# Tuning an antibody Fv against a DUF2789 domain-containing protein

The target, a DUF2789 domain-containing protein: MDTTPVDLSHLFEQLGLEGQPNAIAQFMATHKLTSQIHFIEAPFWTQAQKSFLTEALEADAQWTELIEQLDTQLRKP

The starting antibody Fv: VH: QVQLQESGAGLVKPSETLSLTCGVAGGFNRLIPWSWIRQPPGKGLEWIGEIYGGDSTNYNPSLKSRVTISVDTSKSQFSLKLSSVTAADTAVYYCARSIASIRGNIFFGYWGQGTLVTVSS VL: DIQMTQSPSILSASVGDRVTITCRASQSISDKLAWYQQKPGKAPTLVIYDADTLESGVPSRFSGTESGTEFTLTISSLQPDDFATYYCQQSDSYPLTFGQGTKLEIK

Predicted structure:
Amino acid sequence: MDTTPVDLSHLFEQLGLEGQPNAIAQFMATHKLTSQIHFIEAPFWTQAQKSFLTEALEADAQWTELIEQLDTQLRKP
Amino acid sequence: QVQLQESGAGLVKPSETLSLTCGVAGGFNRLIPWSWIRQPPGKGLEWIGEIYGGDSTNYNPSLKSRVTISVDTSKSQFSLKLSSVTAADTAVYYCARSIASIRGNIFFGYWGQGTLVTVSS
Amino acid sequence: DIQMTQSPSILSASVGDRVTITCRASQSISDKLAWYQQKPGKAPTLVIYDADTLESGVPSRFSGTESGTEFTLTISSLQPDDFATYYCQQSDSYPLTFGQGTKLEIK
Repeated sequence: MDTTPVDLSHLFEQLGLEGQPNAIAQFMATHKLTSQIHFIEAPFWTQAQKSFLTEALEADAQWTELIEQLDTQLRKP
Repeated sequence: QVQLQESGAGLVKPSETLSLTCGVAGGFNRLIPWSWIRQPPGKGLEWIGEIYGGDSTNYNPSLKSRVTISVDTSKSQFSLKLSSVTAADTAVYYCARSIASIRGNIFFGYWGQGTLVTVSS
Repeated sequence: DIQMTQSPSILSASVGDRVTITCRASQSISDKLAWYQQKPGKAPTLVIYDADTLESGVPSRFSGTESGTEFTLTISSLQPDDFATYYCQQSDSYPLTFGQGTKLEIK
């Protein structure tokens, strides 16, 4: 059984996005959040992505850390 | 599952500062606001305030000048300080977190068990 | 501030009764309302959110409805476990506010 911990690639694939490093970097470069917007409420999430993200934040500590990392990156200029 | 537990002194003298800490087990994160709510004995619930993102606070205007809520991420804790207390601040104090909401609504699905703080001379 | 006014303040009922508790908002809050149950010496627990959605694990005898600014919690057949104080809470505007509570007592 593969016991590799989840990473940003796995998170992106759960969101239906390409999980390769260049695709992740491109996503982060083109999708930015200001301090006024809560992560879940970002306009670029689809309804399905919001549902996954809300469920993950409710229940799953390993996803929560990755989602926090993504939030931090999306707020960088 | 997220579990919350209040701790701190249960007796505070008038004019001093009430100080409480909420320990969080089972999923501390900064992406849903962490809140304090209080209930005077035999009375209803009052929202004190919240903290989002580790440093973005929103306080009840009735308490705003006396309230500070802060986070210690390394300890999975957030805290309440309420300055210049009087007998009117005697209450059970709860820490709480909302269920995650697609629309950003705050509905408290997770509560600590509560701790009574008595303000007496 | 949005004032949430509950009625009645105290409701006496028997096991098996259908009971209704009302909460009225001082202005429109859409469906941004929750109901909580609180037993003596315990923290509140979430019963209903978004006006009519049952929280996980809540018995189906609980239901919520809304009409304009009036919200209703109904328990279709009271059980012994349901005797408690109930609070509504709005999430439309800061500060978040609660109703003053309705104590549901055994008759």

All structures and binding outcomes here are computed predictions, not measurements. Residues are numbered sequentially along each chain shown, rather than by an antibody scheme.

The site is largely helical and rich in acidic side chains. In CDR-H1, heavy-chain Arg30 meets target Glu68, Asp71 and Thr72, while heavy-chain Leu31 rests against target Leu57 and Ile67. In CDR-H2, heavy-chain Tyr52 lies on target His38. In CDR-H3, heavy-chain Arg97, Ala100 and Tyr110 gather around target Glu58.

## Heavy-chain Tyr52Phe/Ile99Lys

Q: What happens when position 52 loses its hydroxyl and position 99 becomes lysine?

A: By the model, this variant is about as likely to bind as the starting design, which is kept. Phe52 cannot make tyrosine's hydrogen bond to the backbone of target Phe39, but it stays against target His38 and adds target Ser35 and Gln36. Lys99, like isoleucine, only grazes target Glu58. New hydrogen bonds from heavy-chain Glu50 and light-chain Tyr94 to target His38 may offset the loss.

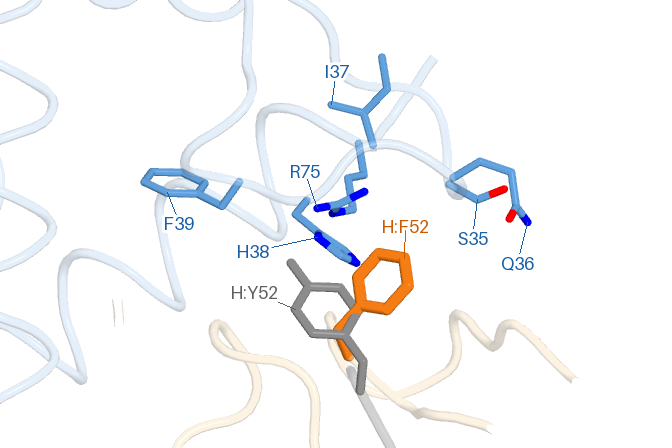
Heavy-chain Tyr52Phe near target Gln36, His38 and Phe39, with the old side chain gray, the new one orange and target residues blue. Throughout, dashed lines are the polar contacts of just the one model drawn; a bond that most other predictions lack is treated as absent in the text.

## Heavy-chain Gly53Arg

Q: What does arginine do in place of this CDR-H2 glycine?

A: The predicted chance of binding hardly moves, so the starting design stays. Glycine has no lasting contact, whereas Arg53 forms a salt bridge with target Asp71 and a hydrogen bond with target Thr72. However, heavy-chain Arg30 loses those same bonds, and Arg53 sits near the positive charge of target Arg75. One arginine seems mostly to take over another's job.

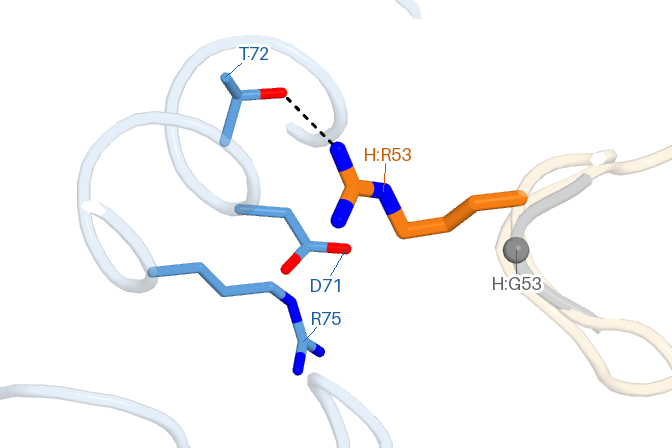
Heavy-chain Gly53Arg with target Asp71, Thr72 and Arg75.

## Heavy-chain Arg30His

Q: How does histidine compare with arginine at this CDR-H1 position?

A: The model rates the variant less likely to bind, and it is dropped. Arg30 pairs with target Asp71 and hydrogen-bonds to target Glu68 and Thr72. Histidine is shorter and mostly uncharged, so it probably cannot sustain that network, though the variant's placement is too uncertain to show its contacts.

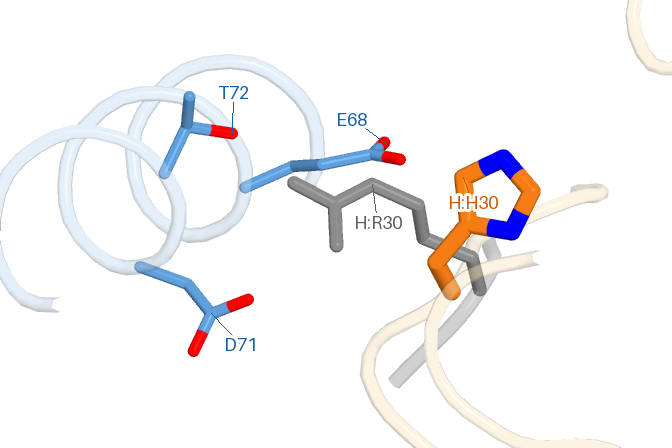
Heavy-chain Arg30His with target Glu68, Asp71 and Thr72.

## Heavy-chain Gly53Arg/Ala100Phe/Ile106Lys

Q: What if Arg53 comes with a phenylalanine and a lysine in CDR-H3?

A: This variant is far more likely to bind, by the model, and becomes the best design so far. Ala100 touches target Thr54 and Glu58, whereas Phe100 covers target His38, Ile40 and Thr54. Lys106 forms a salt bridge with target Glu41, where isoleucine has no stable partner. Arg53 again bonds to target Asp71 and Thr72, and the binder shifts, with heavy-chain Arg30 now forming a salt bridge to target Glu68.

Broader packing and extra charge pairing plausibly explain the gain. Arg53 alone makes little difference, but no single replacement can be credited here.

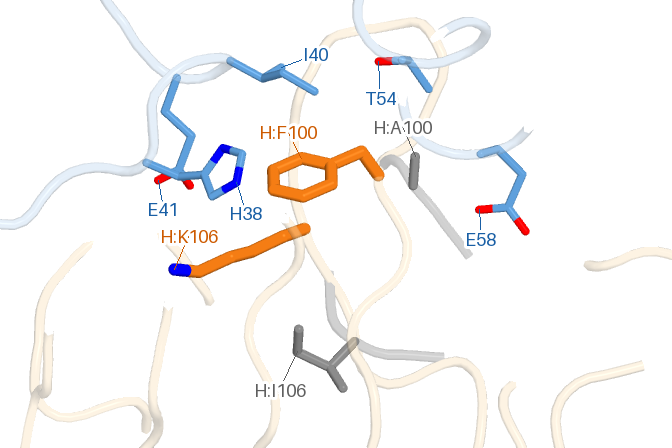
Heavy-chain Ala100Phe/Ile106Lys with target His38, Ile40, Glu41 and Thr54.

## Heavy-chain Phe100Ala/Lys106Leu

Q: How does the design fare with alanine back at 100 and leucine at 106?

A: Binding is predicted to be less likely than for the best design so far, so neither replacement is kept. Ala100 touches target Ile40 and Thr54 but misses target His38. Leu106 lies against target His38, Ile40 and Glu41 but cannot form a salt bridge. The missing ring, the missing charge or both could be responsible.

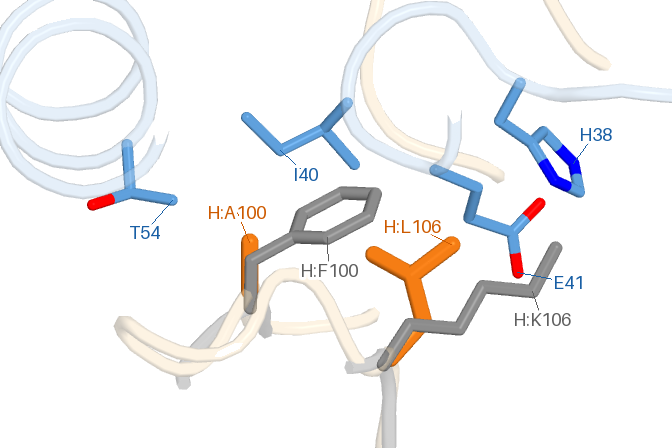
Heavy-chain Phe100Ala/Lys106Leu with target His38, Ile40, Glu41 and Thr54.

## Heavy-chain Asn29Arg/Ile32Leu

Q: What follows from placing arginine at 29 and leucine at 32 in CDR-H1?

A: By the model, binding becomes more likely, and both replacements join the best design so far. Position 29 stays against target Asp60, while its hydrogen bond moves from the backbone of target Leu57 to that of Glu58. Leu32 settles on target Leu57, which isoleucine only brushes. A closer hydrophobic fit and a positive charge near acidic residues may each help, but their effects are not separated.

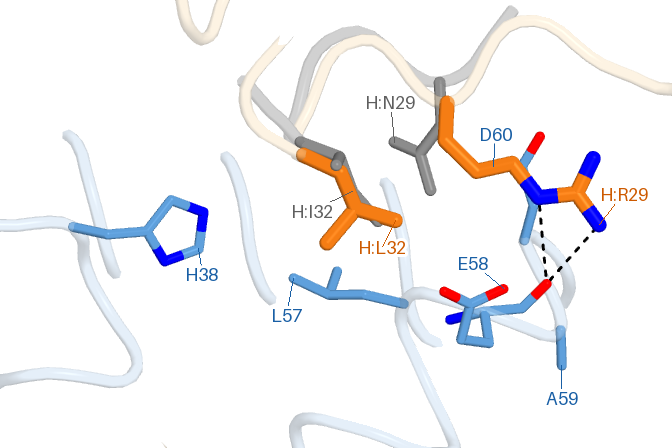
Heavy-chain Asn29Arg/Ile32Leu with target Leu57, Glu58 and Asp60.

## Heavy-chain Phe28His

Q: Does a more polar ring at position 28 in CDR-H1 matter?

A: The variant is computed to be less likely to bind, so Phe28 remains. Phenylalanine only skims target Asp60, and histidine has no consistent target contact. These contacts do not explain the decline.

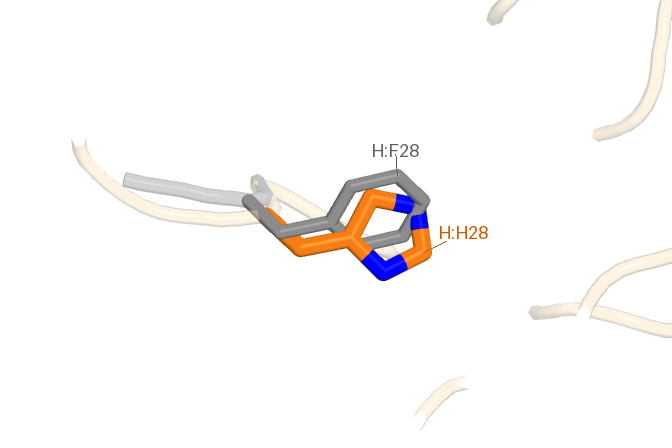
Heavy-chain Phe28His, with no target residue close enough to draw.

## Heavy-chain Thr57His

Q: What is the effect of histidine at position 57 in CDR-H2?

A: The modelled likelihood of binding is about the same, and Thr57 is retained. Neither residue holds a contact with the target in this comparison, which fits the result.

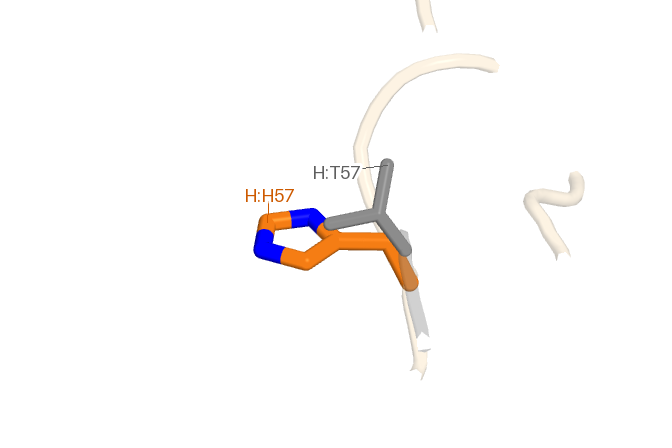
Heavy-chain Thr57His, with no target residue near enough to appear.

## Heavy-chain Pro33Glu/Ile102Leu/Arg103Tyr

Q: How does a glutamate in CDR-H1 combine with leucine and tyrosine in CDR-H3?

A: The combination is far less likely to bind, by the model, and is set aside. Glu33 touches target His38 as proline does, but brings a negative charge close to target Glu41. Leu102 contacts target Gln47 and Ser51, and Tyr103 contacts target Gln47, where their predecessors touch only lightly. Heavy-chain Arg30 also loses its salt bridge to target Glu68. Charge repulsion is a reasonable suspect, though any of the three replacements could contribute.

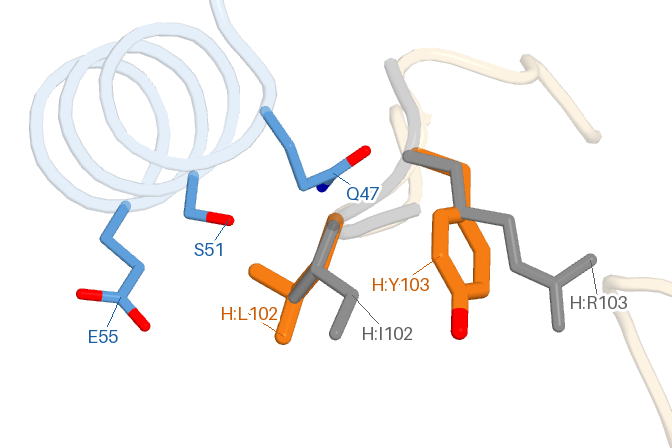
Heavy-chain Ile102Leu/Arg103Tyr with target Gln47, Ser51 and Glu55.

## Heavy-chain Ser56Ile

Q: What happens when this small polar CDR-H2 residue becomes isoleucine?

A: The model finds the variant more likely to bind, making it the best design so far. Serine has no regular partner, while Ile56 fits against target Gln36 and Arg75. Heavy-chain Asn58 also gains a hydrogen bond to the backbone of target Gln36. Glutamine and arginine have hydrocarbon stems beneath their polar tips, which may give isoleucine a useful surface.

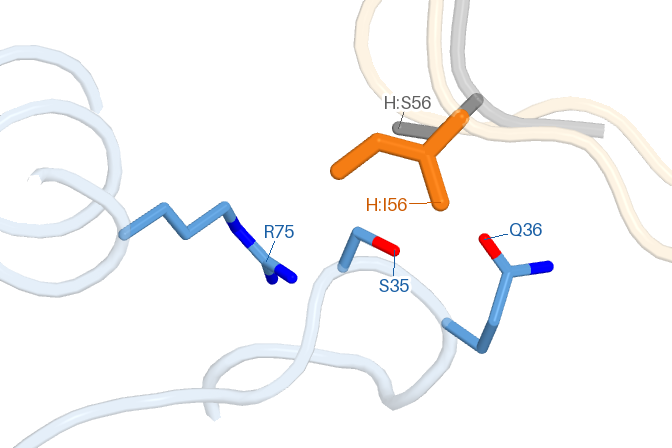
Heavy-chain Ser56Ile with target Ser35, Gln36 and Arg75.

## Heavy-chain Ser101Tyr

Q: And what happens when a CDR-H3 serine becomes tyrosine?

A: Predicted binding is far less likely, so Ser101 stays. Tyr101 reaches target Leu57, but the hydrogen bond from its own backbone position to target Thr54 disappears. The binder moves, heavy-chain Leu32 leaves target Leu57, and heavy-chain Leu31 loses contacts with target His38 and Thr64. The bulky ring appears to compete for a surface that CDR-H1 already uses.

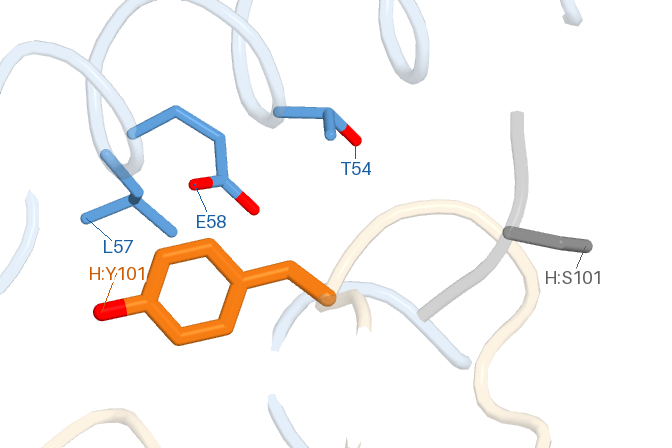
Heavy-chain Ser101Tyr with target Thr54, Leu57 and Glu58, the old binder overlaid on the new pose.

## Heavy-chain Phe100Val

Q: How does valine compare with phenylalanine at position 100?

A: Valine makes the design less likely to bind, by the model, and is not adopted. It keeps contact with target Ile40 and Thr54 but loses target His38 and Glu41. Since this is the only replacement, it suggests that the ring's reach matters.

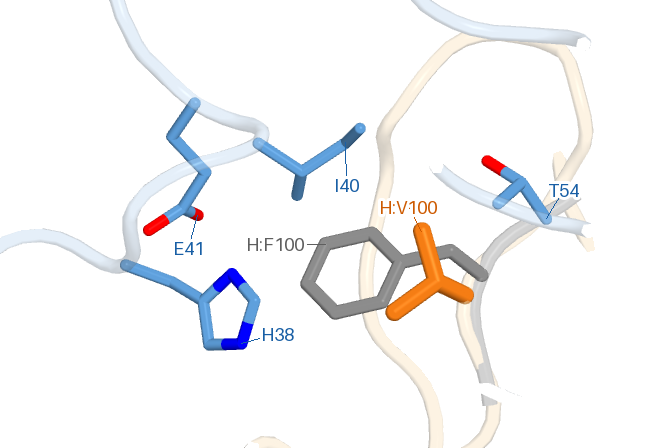
Heavy-chain Phe100Val with target His38, Ile40, Glu41 and Thr54.

## Heavy-chain Arg53Leu/Phe100Asn

Q: What comes of a hydrophobic residue at 53 and a polar one at 100?

A: The model judges binding far less likely, and both replacements are discarded. No reliable arrangement emerges, so the new contacts are unknown. Leucine cannot reproduce arginine's bonds to target Asp71 and Thr72, and asparagine offers much less nonpolar surface to target Ile40. Either loss may matter.

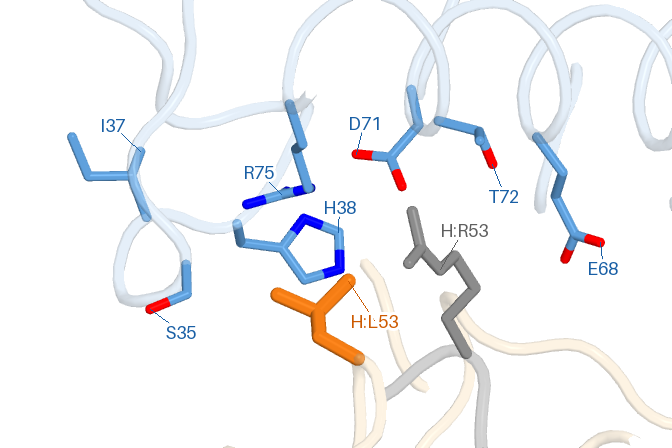
Heavy-chain Arg53Leu with target Glu68, Asp71, Thr72 and Arg75.

## Heavy-chain Arg103Gln

Q: What does removing the charge at position 103 do?

A: It leaves the design about equally likely to bind in the model, and Arg103 is kept. Arginine hydrogen-bonds to target Gln47 through its backbone, while glutamine rests against the same residue. No salt bridge is at stake, so the charge seems dispensable.

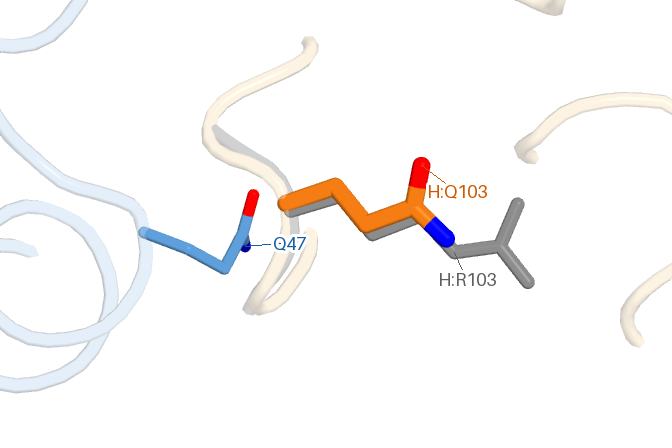
Heavy-chain Arg103Gln with target Gln47.

## Heavy-chain Phe100Ala/Arg103Gln

Q: What if that glutamine is paired with alanine at position 100?

A: This pair is far less likely to bind, by the model, and is not carried forward. The complex is too uncertain to read contacts from. Because Arg103Gln alone changes little, the likelier cause is losing the ring that spans target His38, Ile40, Glu41 and Thr54, although the replacements may interact.

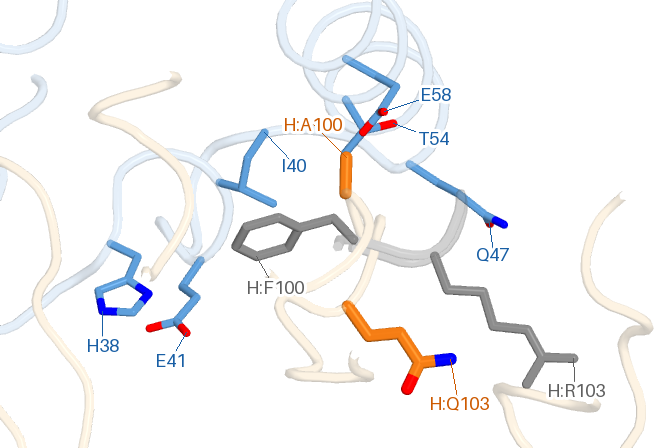
Heavy-chain Phe100Ala/Arg103Gln with target His38, Ile40, Gln47 and Thr54.

## What this target wants from a binder

The overall best design carries heavy-chain Asn29Arg/Ile32Leu/Gly53Arg/Ser56Ile/Ala100Phe/Ile106Lys. By the model, it is far more likely to bind than the starting design, and its interface is predicted with confidence.

Its sequence: VH: QVQLQESGAGLVKPSETLSLTCGVAGGFRRLLPWSWIRQPPGKGLEWIGEIYRGDITNYNPSLKSRVTISVDTSKSQFSLKLSSVTAADTAVYYCARSIFSIRGNKFFGYWGQGTLVTVSS VL: DIQMTQSPSILSASVGDRVTITCRASQSISDKLAWYQQKPGKAPTLVIYDADTLESGVPSRFSGTESGTEFTLTISSLQPDDFATYYCQQSDSYPLTFGQGTKLEIK

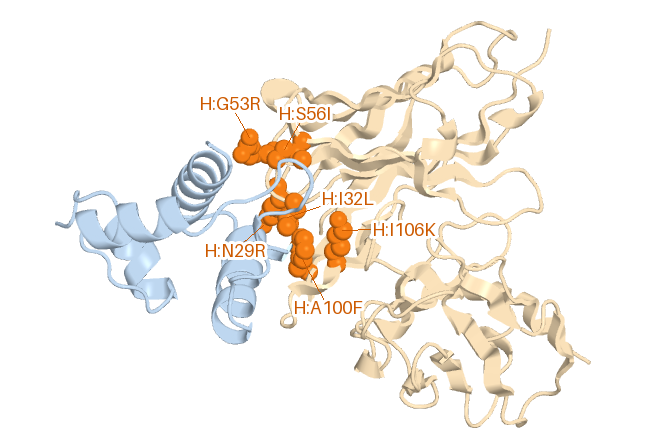
The whole final complex, with the target pale blue, the binder pale orange and side chains that differ from the start as orange spheres.

The predictions favor positive side chains facing the target's acids. Heavy-chain Arg30, Arg53, Arg97 and Lys106 pair with target Glu68, Asp71, Glu58 and Glu41, respectively, and heavy-chain Arg29 lies beside target Asp60.

They also favor well-fitted hydrophobic groups. The best-supported example is the aromatic ring of heavy-chain Phe100, spanning target His38, Ile40, Glu41 and Thr54. Heavy-chain Leu31 and Leu32 cover target Leu57, and heavy-chain Ile56 extends the packing to target Gln36 and Arg75.

On the heavy chain, the predictions argue against shrinking position 100, putting a bulky ring at 101, or using histidine at 28 or 30. Less certainly, they discourage an acidic residue at heavy-chain position 33, close to target Glu41.